Researcher: This site on an acetyltransferase is mostly helical and rich in leucines and aromatic rings. How should a small protein cover such an oily surface?

The target: MILPVAGADPTLRPSFSFRNRLARGAWGLCWVLFFRTSPRPFHAWRSLLLRLFGATLGTACHFYPKSKIWAPWNLTCEDRVSVGDDAELYNPSHFYLASHCIISQGAYLCGASHDYNDREFAMISFPMKIGAYAWICARAIVHPRVNVGTGAILGLGSIATSDLEPFGIYVGLPARKVKERLRASVPEQYRHH

The starting 63-residue minibinder: DMEGSFAAKFKLAFLIKYLYGLKKSGEASDEAIEAQIKKIMKHAKDNGIDEDAVQELIDMILQ

Modelled complex:
Amino acid sequence: MILPVAGADPTLRPSFSFRNRLARGAWGLCWVLFFRTSPRPFHAWRSLLLRLFGATLGTACHFYPKSKIWAPWNLTCEDRVSVGDDAELYNPSHFYLASHCIISQGAYLCGASHDYNDREFAMISFPMKIGAYAWICARAIVHPRVNVGTGAILGLGSIATSDLEPFGIYVGLPARKVKERLRASVPEQYRHH
Amino acid sequence: DMEGSFAAKFKLAFLIKYLYGLKKSGEASDEAIEAQIKKIMKHAKDNGIDEDAVQELIDMILQ
């Protein structure tokens, strides 16, 4: 977990160290020049670029060209994770994406907020875990401090404001559990989480 | 845990993109392609970059 540098009003001062800002700039340039411009089937290329900037990725991860990763050095993915176009991983603290989870087109995983009780409105960042075989559907939003259980589904356009239980199907604004996913839909080793 | 300097990372990306351009043109000699591959692999080795991942990407480009 990486905490932002404490400071004054974040609209006027950077919340992050100079070295972090430099790394972010270099990654941003790499993303513009090499990542977003790559042919769509070139998942191995985009994975290499993420690893060069510190991501730990398992095999066969599919990061699509328009996917946005705030800080690759704060990202660990197991095997076969998929992150769709325009999905955004806002990860000032560490994000862990477990095996076979899917972050669909335009989804937003938010890893930071502000302490509104702090006179300086300090930025606070939180780690996030997305469980194996979880499915964050298109344009869904996961709030800071929320973790998503194994096999859980967050429905199209839904907003998760609290943890999703394993195998729960959640929809709405804010999302509420409406159904249980069949545990047989995933391999046996994941069914009892 | 970033591997190599930012300059080394960008150079690797340019070297691989250049190989892709050589292959796609259809006009590069086998010798030019082989020379570029050697340059890529040496750069990866010299900077501690995962050589197996780089080789796999090169193989994909050449098919």
């Amino acid at each position: 977990m990486i905490l932002p540098v404490a400071g004054a009003d974040p609209t006027l001062r950077p919340s992050f160290s100079f070295r972090n800002r430099l790394a972010r700039g270099a990654w941003g340039l790499c993303w513009v020049l090499f990542f977003r411009t790559s042919p769509r089937p070139f998942h191995a290329w985009r994975s290499l670029l993420l690893r060069l900037f510190g991501a730990t990725l398992g095999t066969a991860c599919h990061f699509y060209p328009k996917s946005k990763i705030w800080a690759p050095w704060n990202l660990t993915c197991e095997d076969r994770v998929s992150v769709g176009d325009d999905a955004e991983l806002y990860n000032p603290s560490h994000f862990y994406l477990a095996s076979h989870c899917i972050i669909s087109q335009g989804a937003y995983l938010c890893g930071a907020s502000h302490d509104y009780n702090d006179r300086e409105f300090a930025m606070i960042s939180f780690p996030m875990k997305i469980g194996a075989y979880a499915w964050i559907c298109a344009r869904a939003i996961v709030h800071p401090r929320v973790n998503v259980g194994t096999g859980a589904i967050l429905g199209l356009g839904s907003i998760a404001t609290s943890d999703l239980e394993p195998f729960g199907i959640y929809v709405g604004l804010p999302a509420r559990k409406v159904k249980e996913r069949l545990r047989a839909s995933v391999p046996e080793q994941y069914r009892h989480h | 845990d970033m591997e190599g300097s930012f300059a080394a990372k960008f150079k690797l990306a340019f070297l691989i993109k250049y190989l892709y351009g050589l292959k796609k043109s259809g006009e590069a000699s086998d010798e030019a392609i082989e020379a570029q591959i050697k340059k890529i692999m040496k750069h990866a080795k010299d900077n501690g970059i995962d050589e197996d991942a780089v080789q796999e990407l090169i193989d994909m480009i050449l098919q």

Modeller: Every structure and outcome here is a computed prediction, not an experimental measurement. Each design alters the running best and is compared with it. Residues belong to the binder unless marked as the target's.

Researcher: Consider p.Met2Ser, p.Ala13Lys and p.Leu57Ile. Met2 grazes target Ala23, Ala13 rests on target Phe34 and Trp45, and Leu57 meets target Ala44 and Trp45. Does predicted binding rise, fall or hold?

Modeller: It falls sharply, with no reliable pose, so the start remains the running best. Burying a lysine against aromatic rings may be responsible, but its effect is not isolated.

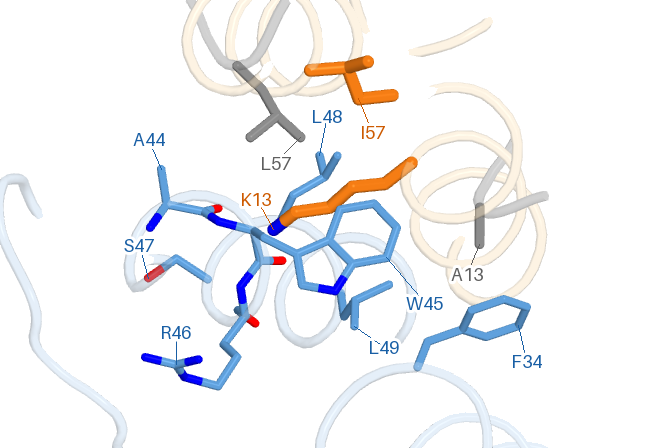
p.Ala13Lys and p.Leu57Ile overlaid on the earlier pose near target Phe34 and Trp45, with old side chains gray, new ones orange and target residues blue. Dashes in these pictures mark polar contacts in a single prediction; only those that persist from model to model count as bonds in the text.

Researcher: Sort p.Leu57Met, in helix 3 against target Ala44 and Trp45: stronger predicted binder, weaker, or unchanged?

Modeller: Stronger, making it the running best. Met57 keeps both contacts and adds target Leu48, perhaps because its flexible chain adapts to the surface.

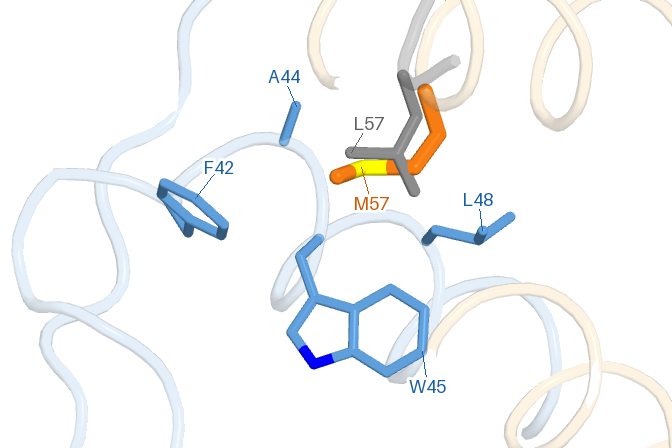
p.Leu57Met beside target Ala44, Trp45 and Leu48.

Researcher: In helix 1, Phe6 contacts target Leu22, Ala23, Ala26 and Phe53, while Tyr20 touches target Phe42. Classify p.Phe6Tyr with p.Tyr20Met: affinity-enhancing, affinity-reducing or neutral?

Modeller: Affinity-enhancing in the prediction, and both carry forward. Tyr6 keeps the same partners, and Met20 reaches target Trp45 as well as Phe42. Either substitution could supply the benefit.

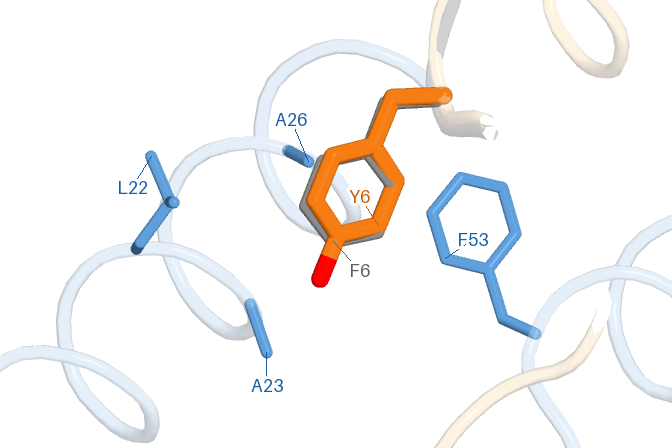
p.Phe6Tyr among target Leu22, Ala23, Ala26 and Phe53.

Researcher: Loop residue Glu27 has no lasting target contact. Label p.Glu27Lys a predicted gain, loss or neutral.

Modeller: Neutral, and it is not kept. Lys27 also stays clear of the target, which probably makes the charge reversal harmless. Met2 loses contacts with target Phe53 and Trp73 at no evident cost.

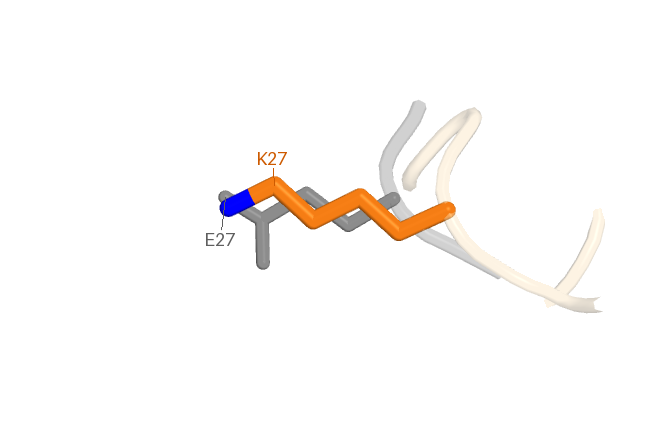
p.Glu27Lys, with no target residue near enough to draw.

Researcher: Met20 touches target Phe42 and Trp45; Met57 touches target Ala44, Trp45 and Leu48. Is p.Met20Tyr with p.Met57Val favourable or unfavourable for predicted binding?

Modeller: Favourable; this becomes the running best. Tyr20 meets target Pro39 and Phe42, and Val57 retains methionine's partners. Val54 gains target Leu48 and Glu56 gains target Ala44, while Met2 leaves target Phe53. The shorter valine may let helix 3 settle closer, though the pair shares the credit.

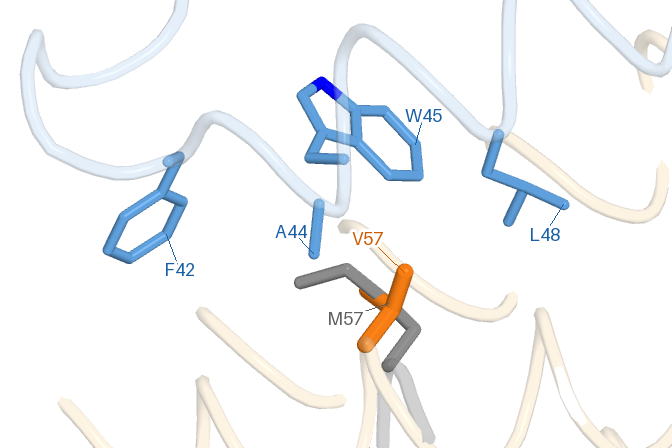
p.Met57Val beside target Ala44, Trp45 and Leu48.

Researcher: Consider p.Ala13Ile with p.Lys17Tyr. Both old residues touch target Phe34, and Ala13 also meets target Trp45. Is modelled binding raised, lowered or preserved?

Modeller: Preserved, so neither is adopted. Ile13 adds target Leu49 and Leu52, and Tyr17 adds target Trp45. The contacts don't explain why this extra packing brings no benefit.

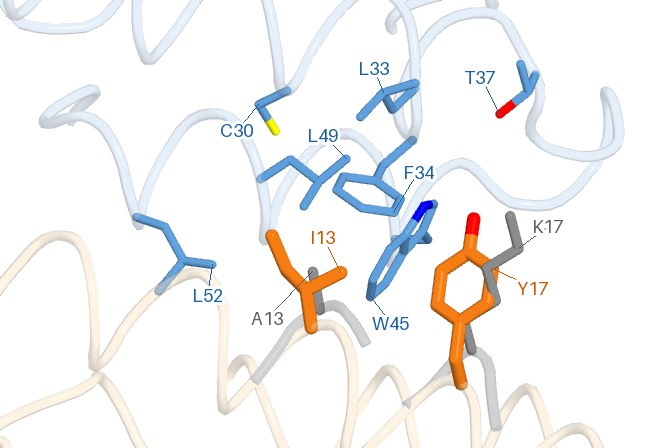
p.Ala13Ile and p.Lys17Tyr near target Phe34, Trp45, Leu49 and Leu52.

Researcher: Tyr6 lies against target Leu22, Ala23, Ala26 and Phe53, and Glu56 against target Ala44. Do p.Tyr6Arg and p.Glu56Asp give a stronger, weaker or unchanged binder?

Modeller: A much weaker predicted binder, which is set aside. Arg6 retains only target Leu22, and Asp56 has no stable contact. A charged chain probably replaces the ring poorly, though shortening residue 56 may contribute.

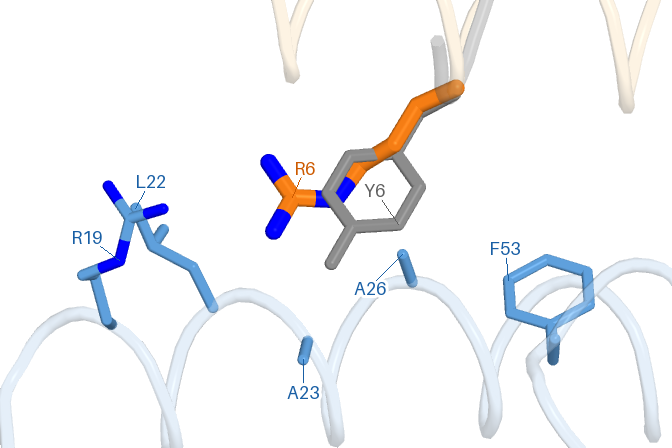
p.Tyr6Arg near target Arg19, Leu22 and Phe53.

Researcher: Lys9 lies along target Leu52 and Phe53, hydrogen-bonding to that leucine's backbone. Classify p.Lys9Trp: does it enhance affinity, reduce it, or neither?

Modeller: It reduces predicted affinity, so lysine stays. Trp9 touches both residues but loses the hydrogen bond, and Leu12 slips off target Leu52. Lysine seems to suit this spot by pairing a greasy stem with a polar tip.

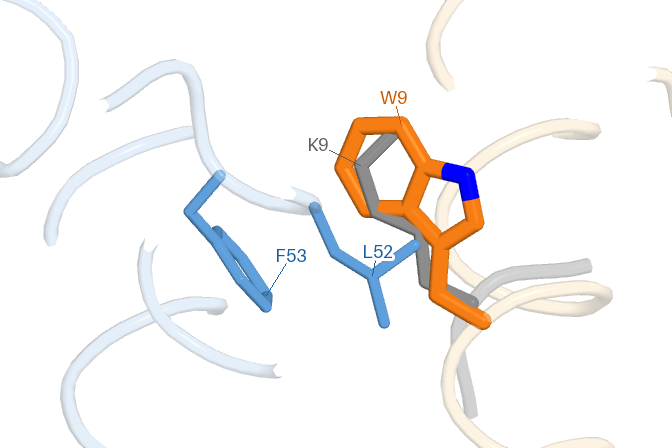
p.Lys9Trp beside target Leu52 and Phe53.

Researcher: Leu12 contacts target Leu52, and Ala13 faces target Phe34 and Trp45. Label p.Leu12Met with p.Ala13Lys: gain, loss or neutral?

Modeller: A large predicted loss, without a dependable pose; neither is kept. Both designs containing Lys13 behave this way, suggesting that charge is unwelcome there, although both include other substitutions.

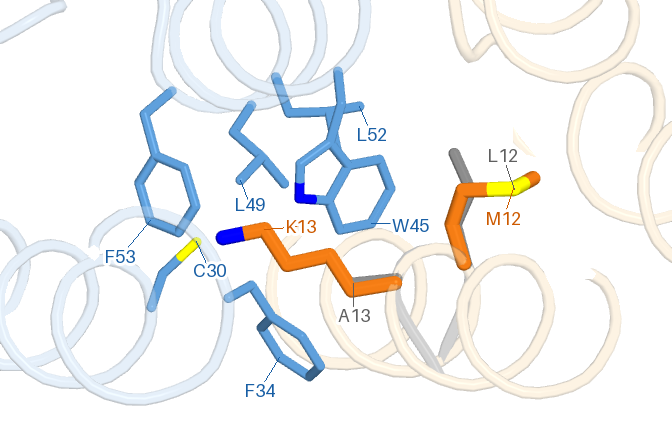
p.Ala13Lys and p.Leu12Met overlaid on the earlier pose near target Phe34, Trp45 and Leu52.

Researcher: Phe10 nestles among target Ala26, Leu29, Cys30, Phe34 and Phe53, and Glu56 touches target Ala44. State whether p.Phe10Asn with p.Glu56Arg is favourable or unfavourable.

Modeller: Strongly unfavourable for predicted binding, so the running best stands. Asn10 only skims the ring's former partners, Arg56 approaches the positive target Arg51, and Ala13 loses target Trp45. Glu3 gains target Leu22 and Lys17 hydrogen-bonds to the backbone of target Leu33, but lost packing and repulsion plausibly outweigh these.

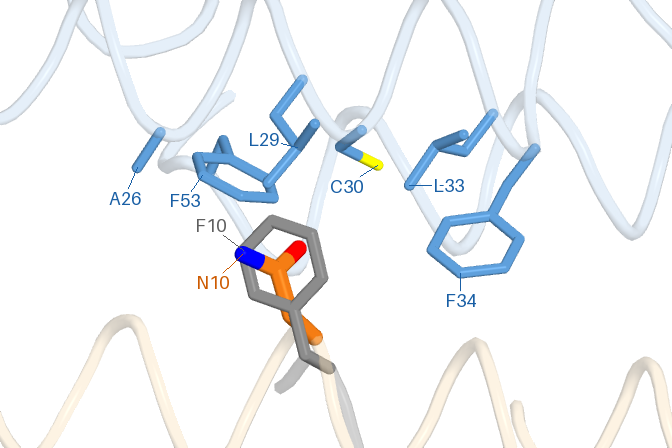
p.Phe10Asn among target Ala26, Leu29, Cys30, Phe34 and Phe53.

Researcher: Consider p.Ala53Ser, in helix 3, where alanine brushes target Leu48 and Arg51. Does it raise, lower or preserve predicted binding?

Modeller: It lowers it and is not adopted. Ser53 makes the same faint contacts, while Lys9 and Phe10 lose target Phe53. A hydroxyl lacking a partner may be costly here.

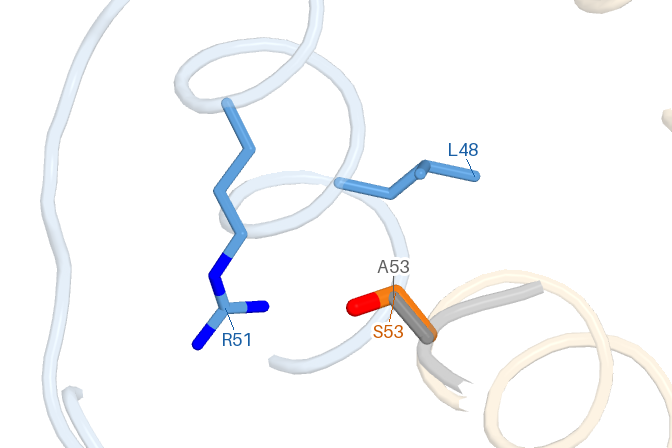
p.Ala53Ser beside target Leu48 and Arg51.

Researcher: Sort p.Tyr6Trp, p.Leu12Ala and p.Ala13Tyr together. Tyr6 occupies the patch around target Ala26, Leu12 touches target Leu52, and Ala13 meets target Phe34 and Trp45. Stronger, weaker or unchanged?

Modeller: Far weaker in the prediction, with no trustworthy pose, so all are dropped. Larger rings may crowd the interface while Ala12 gives up packing, but the causes cannot be separated.

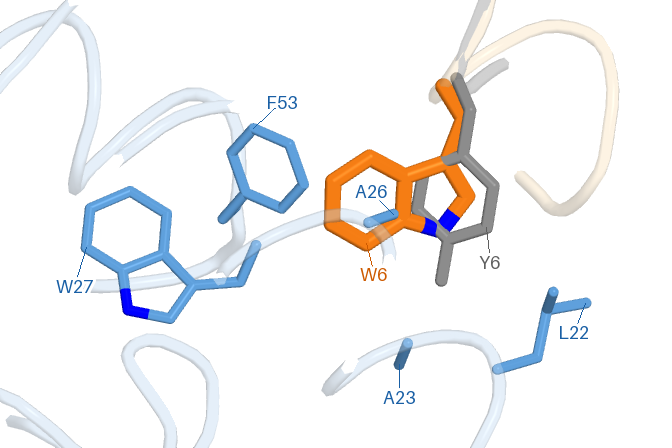
p.Tyr6Trp overlaid on the earlier pose near target Leu22, Ala26, Trp27 and Phe53.

Researcher: Glu3 in helix 1 and Ile37 in helix 2 lack persistent target contacts, while Ala53 grazes target Leu48 and Arg51. Classify p.Glu3Leu, p.Ile37Ala and p.Ala53Ser together: enhancing, reducing or neutral for predicted affinity?

Modeller: Enhancing, and all enter the running best. Leu3 reaches target Leu22, Ala37 stays off the interface, and Ser53 now hydrogen-bonds to target Arg51. Since serine alone does harm, its value seems to depend on the accompanying substitutions, which might also supply the gain themselves.

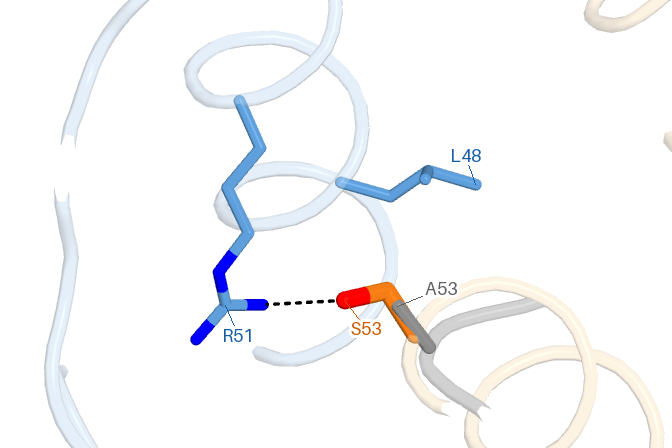
p.Ala53Ser with target Leu48 and Arg51.

Researcher: Phe10 covers the patch around target Cys30, Ile16 touches target Trp45, and Val57 meets target Ala44, Trp45 and Leu48. Label p.Phe10Ile, p.Ile16Leu and p.Val57Lys together: gain, loss or neutral?

Modeller: A large loss of predicted binding, and none is retained. No credible pose emerges. Removing the ring and placing a charge on a nonpolar patch are both plausible causes.

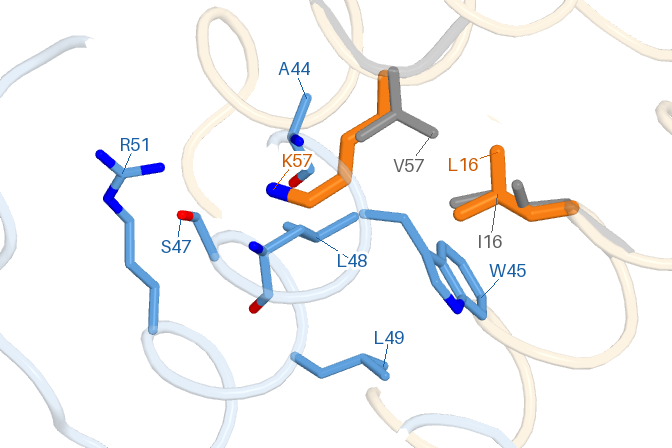
p.Val57Lys and p.Ile16Leu overlaid on the earlier pose near target Ala44, Trp45 and Leu48.

Researcher: Tyr6 still contacts target Leu22, Ala23, Ala26 and Phe53, loop residue Ser29 has no regular target partner, and Ser53 bonds to target Arg51. Are p.Tyr6Phe, p.Ser29Asp and p.Ser53Ala jointly favourable or unfavourable?

Modeller: Unfavourable for computed binding, leaving the running best unchanged. Phe6 keeps the ring's partners and Asp29 remains out of contact. Ala53 cannot make the hydrogen bond, a likely contributor that this design does not isolate.

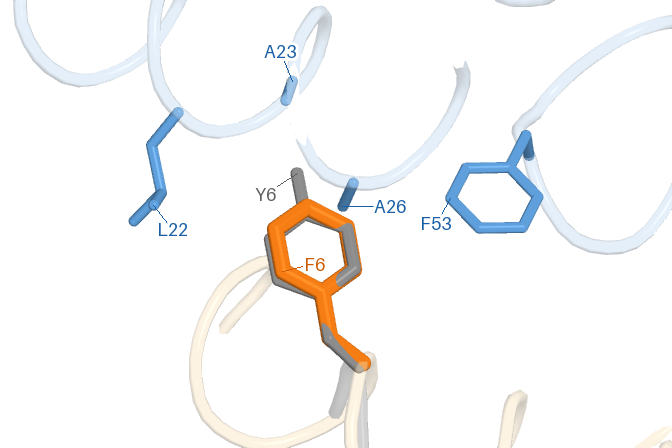
p.Tyr6Phe among target Leu22, Ala23, Ala26 and Phe53.

Researcher: Consider p.Met2Ser, p.Tyr6Phe and p.Val57Ile. Met2 now rests on target Arg19 and Leu22, with Tyr6 around target Ala26 and Val57 around target Trp45. Does predicted binding rise, fall or hold?

Modeller: It falls steeply, and none carries forward. Phe6 and Ile57 keep their predecessors' partners, but Ser2 disengages and Glu56 loses target Ala44. Lost methionine packing, the missing tyrosine hydroxyl or a nudged helix 3 could each matter.

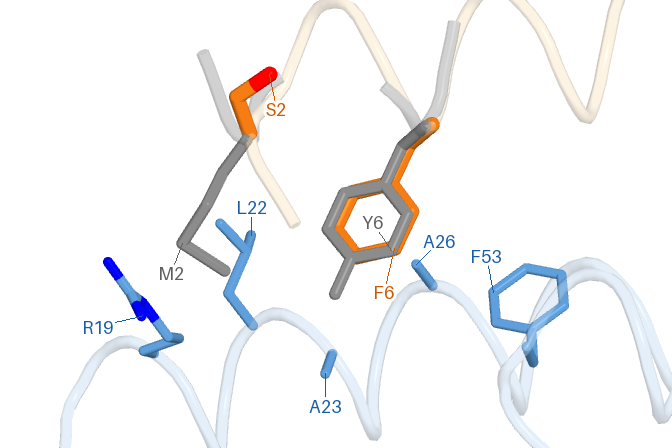
p.Tyr6Phe and p.Met2Ser near target Arg19, Leu22 and Phe53.

Researcher: Which design is best overall?

Modeller: The one carrying p.Glu3Leu, p.Phe6Tyr, p.Ile37Ala, p.Ala53Ser and p.Leu57Val relative to the start. It ranks far above the start, with a confidently predicted interface.

Its sequence: DMLGSYAAKFKLAFLIKYLYGLKKSGEASDEAIEAQAKKIMKHAKDNGIDEDSVQEVIDMILQ

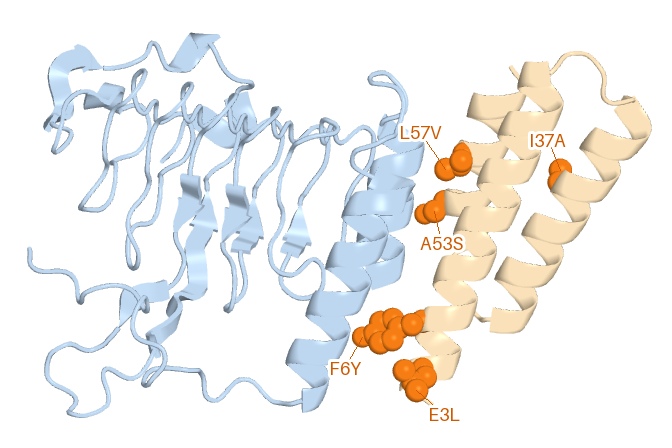
The final complex, with the target pale blue, the binder pale orange and side chains differing from the start as orange spheres.

Researcher: What does this target want from a binder?

Modeller: The predictions favour a largely nonpolar face on helix 1: aromatic Tyr6 and Phe10, Met2 and Leu3 against target Leu22, and Leu12, Ile16 and Tyr20 extending the cover. Position 13 accepts alanine or isoleucine. On helix 3, they favour a nonpolar residue 57, such as valine or methionine, that reaches target Leu48. Polar groups appear useful where they have partners, as Lys9 does in the backbone of target Leu52 and Ser53 in target Arg51.

They disfavour tryptophan at 9 and an unpaired serine at 53. From combined substitutions only, they also caution against positive charge at 6, 13, 56 or 57, extra ring bulk at 6 and 13, and giving up Met2 or Phe10.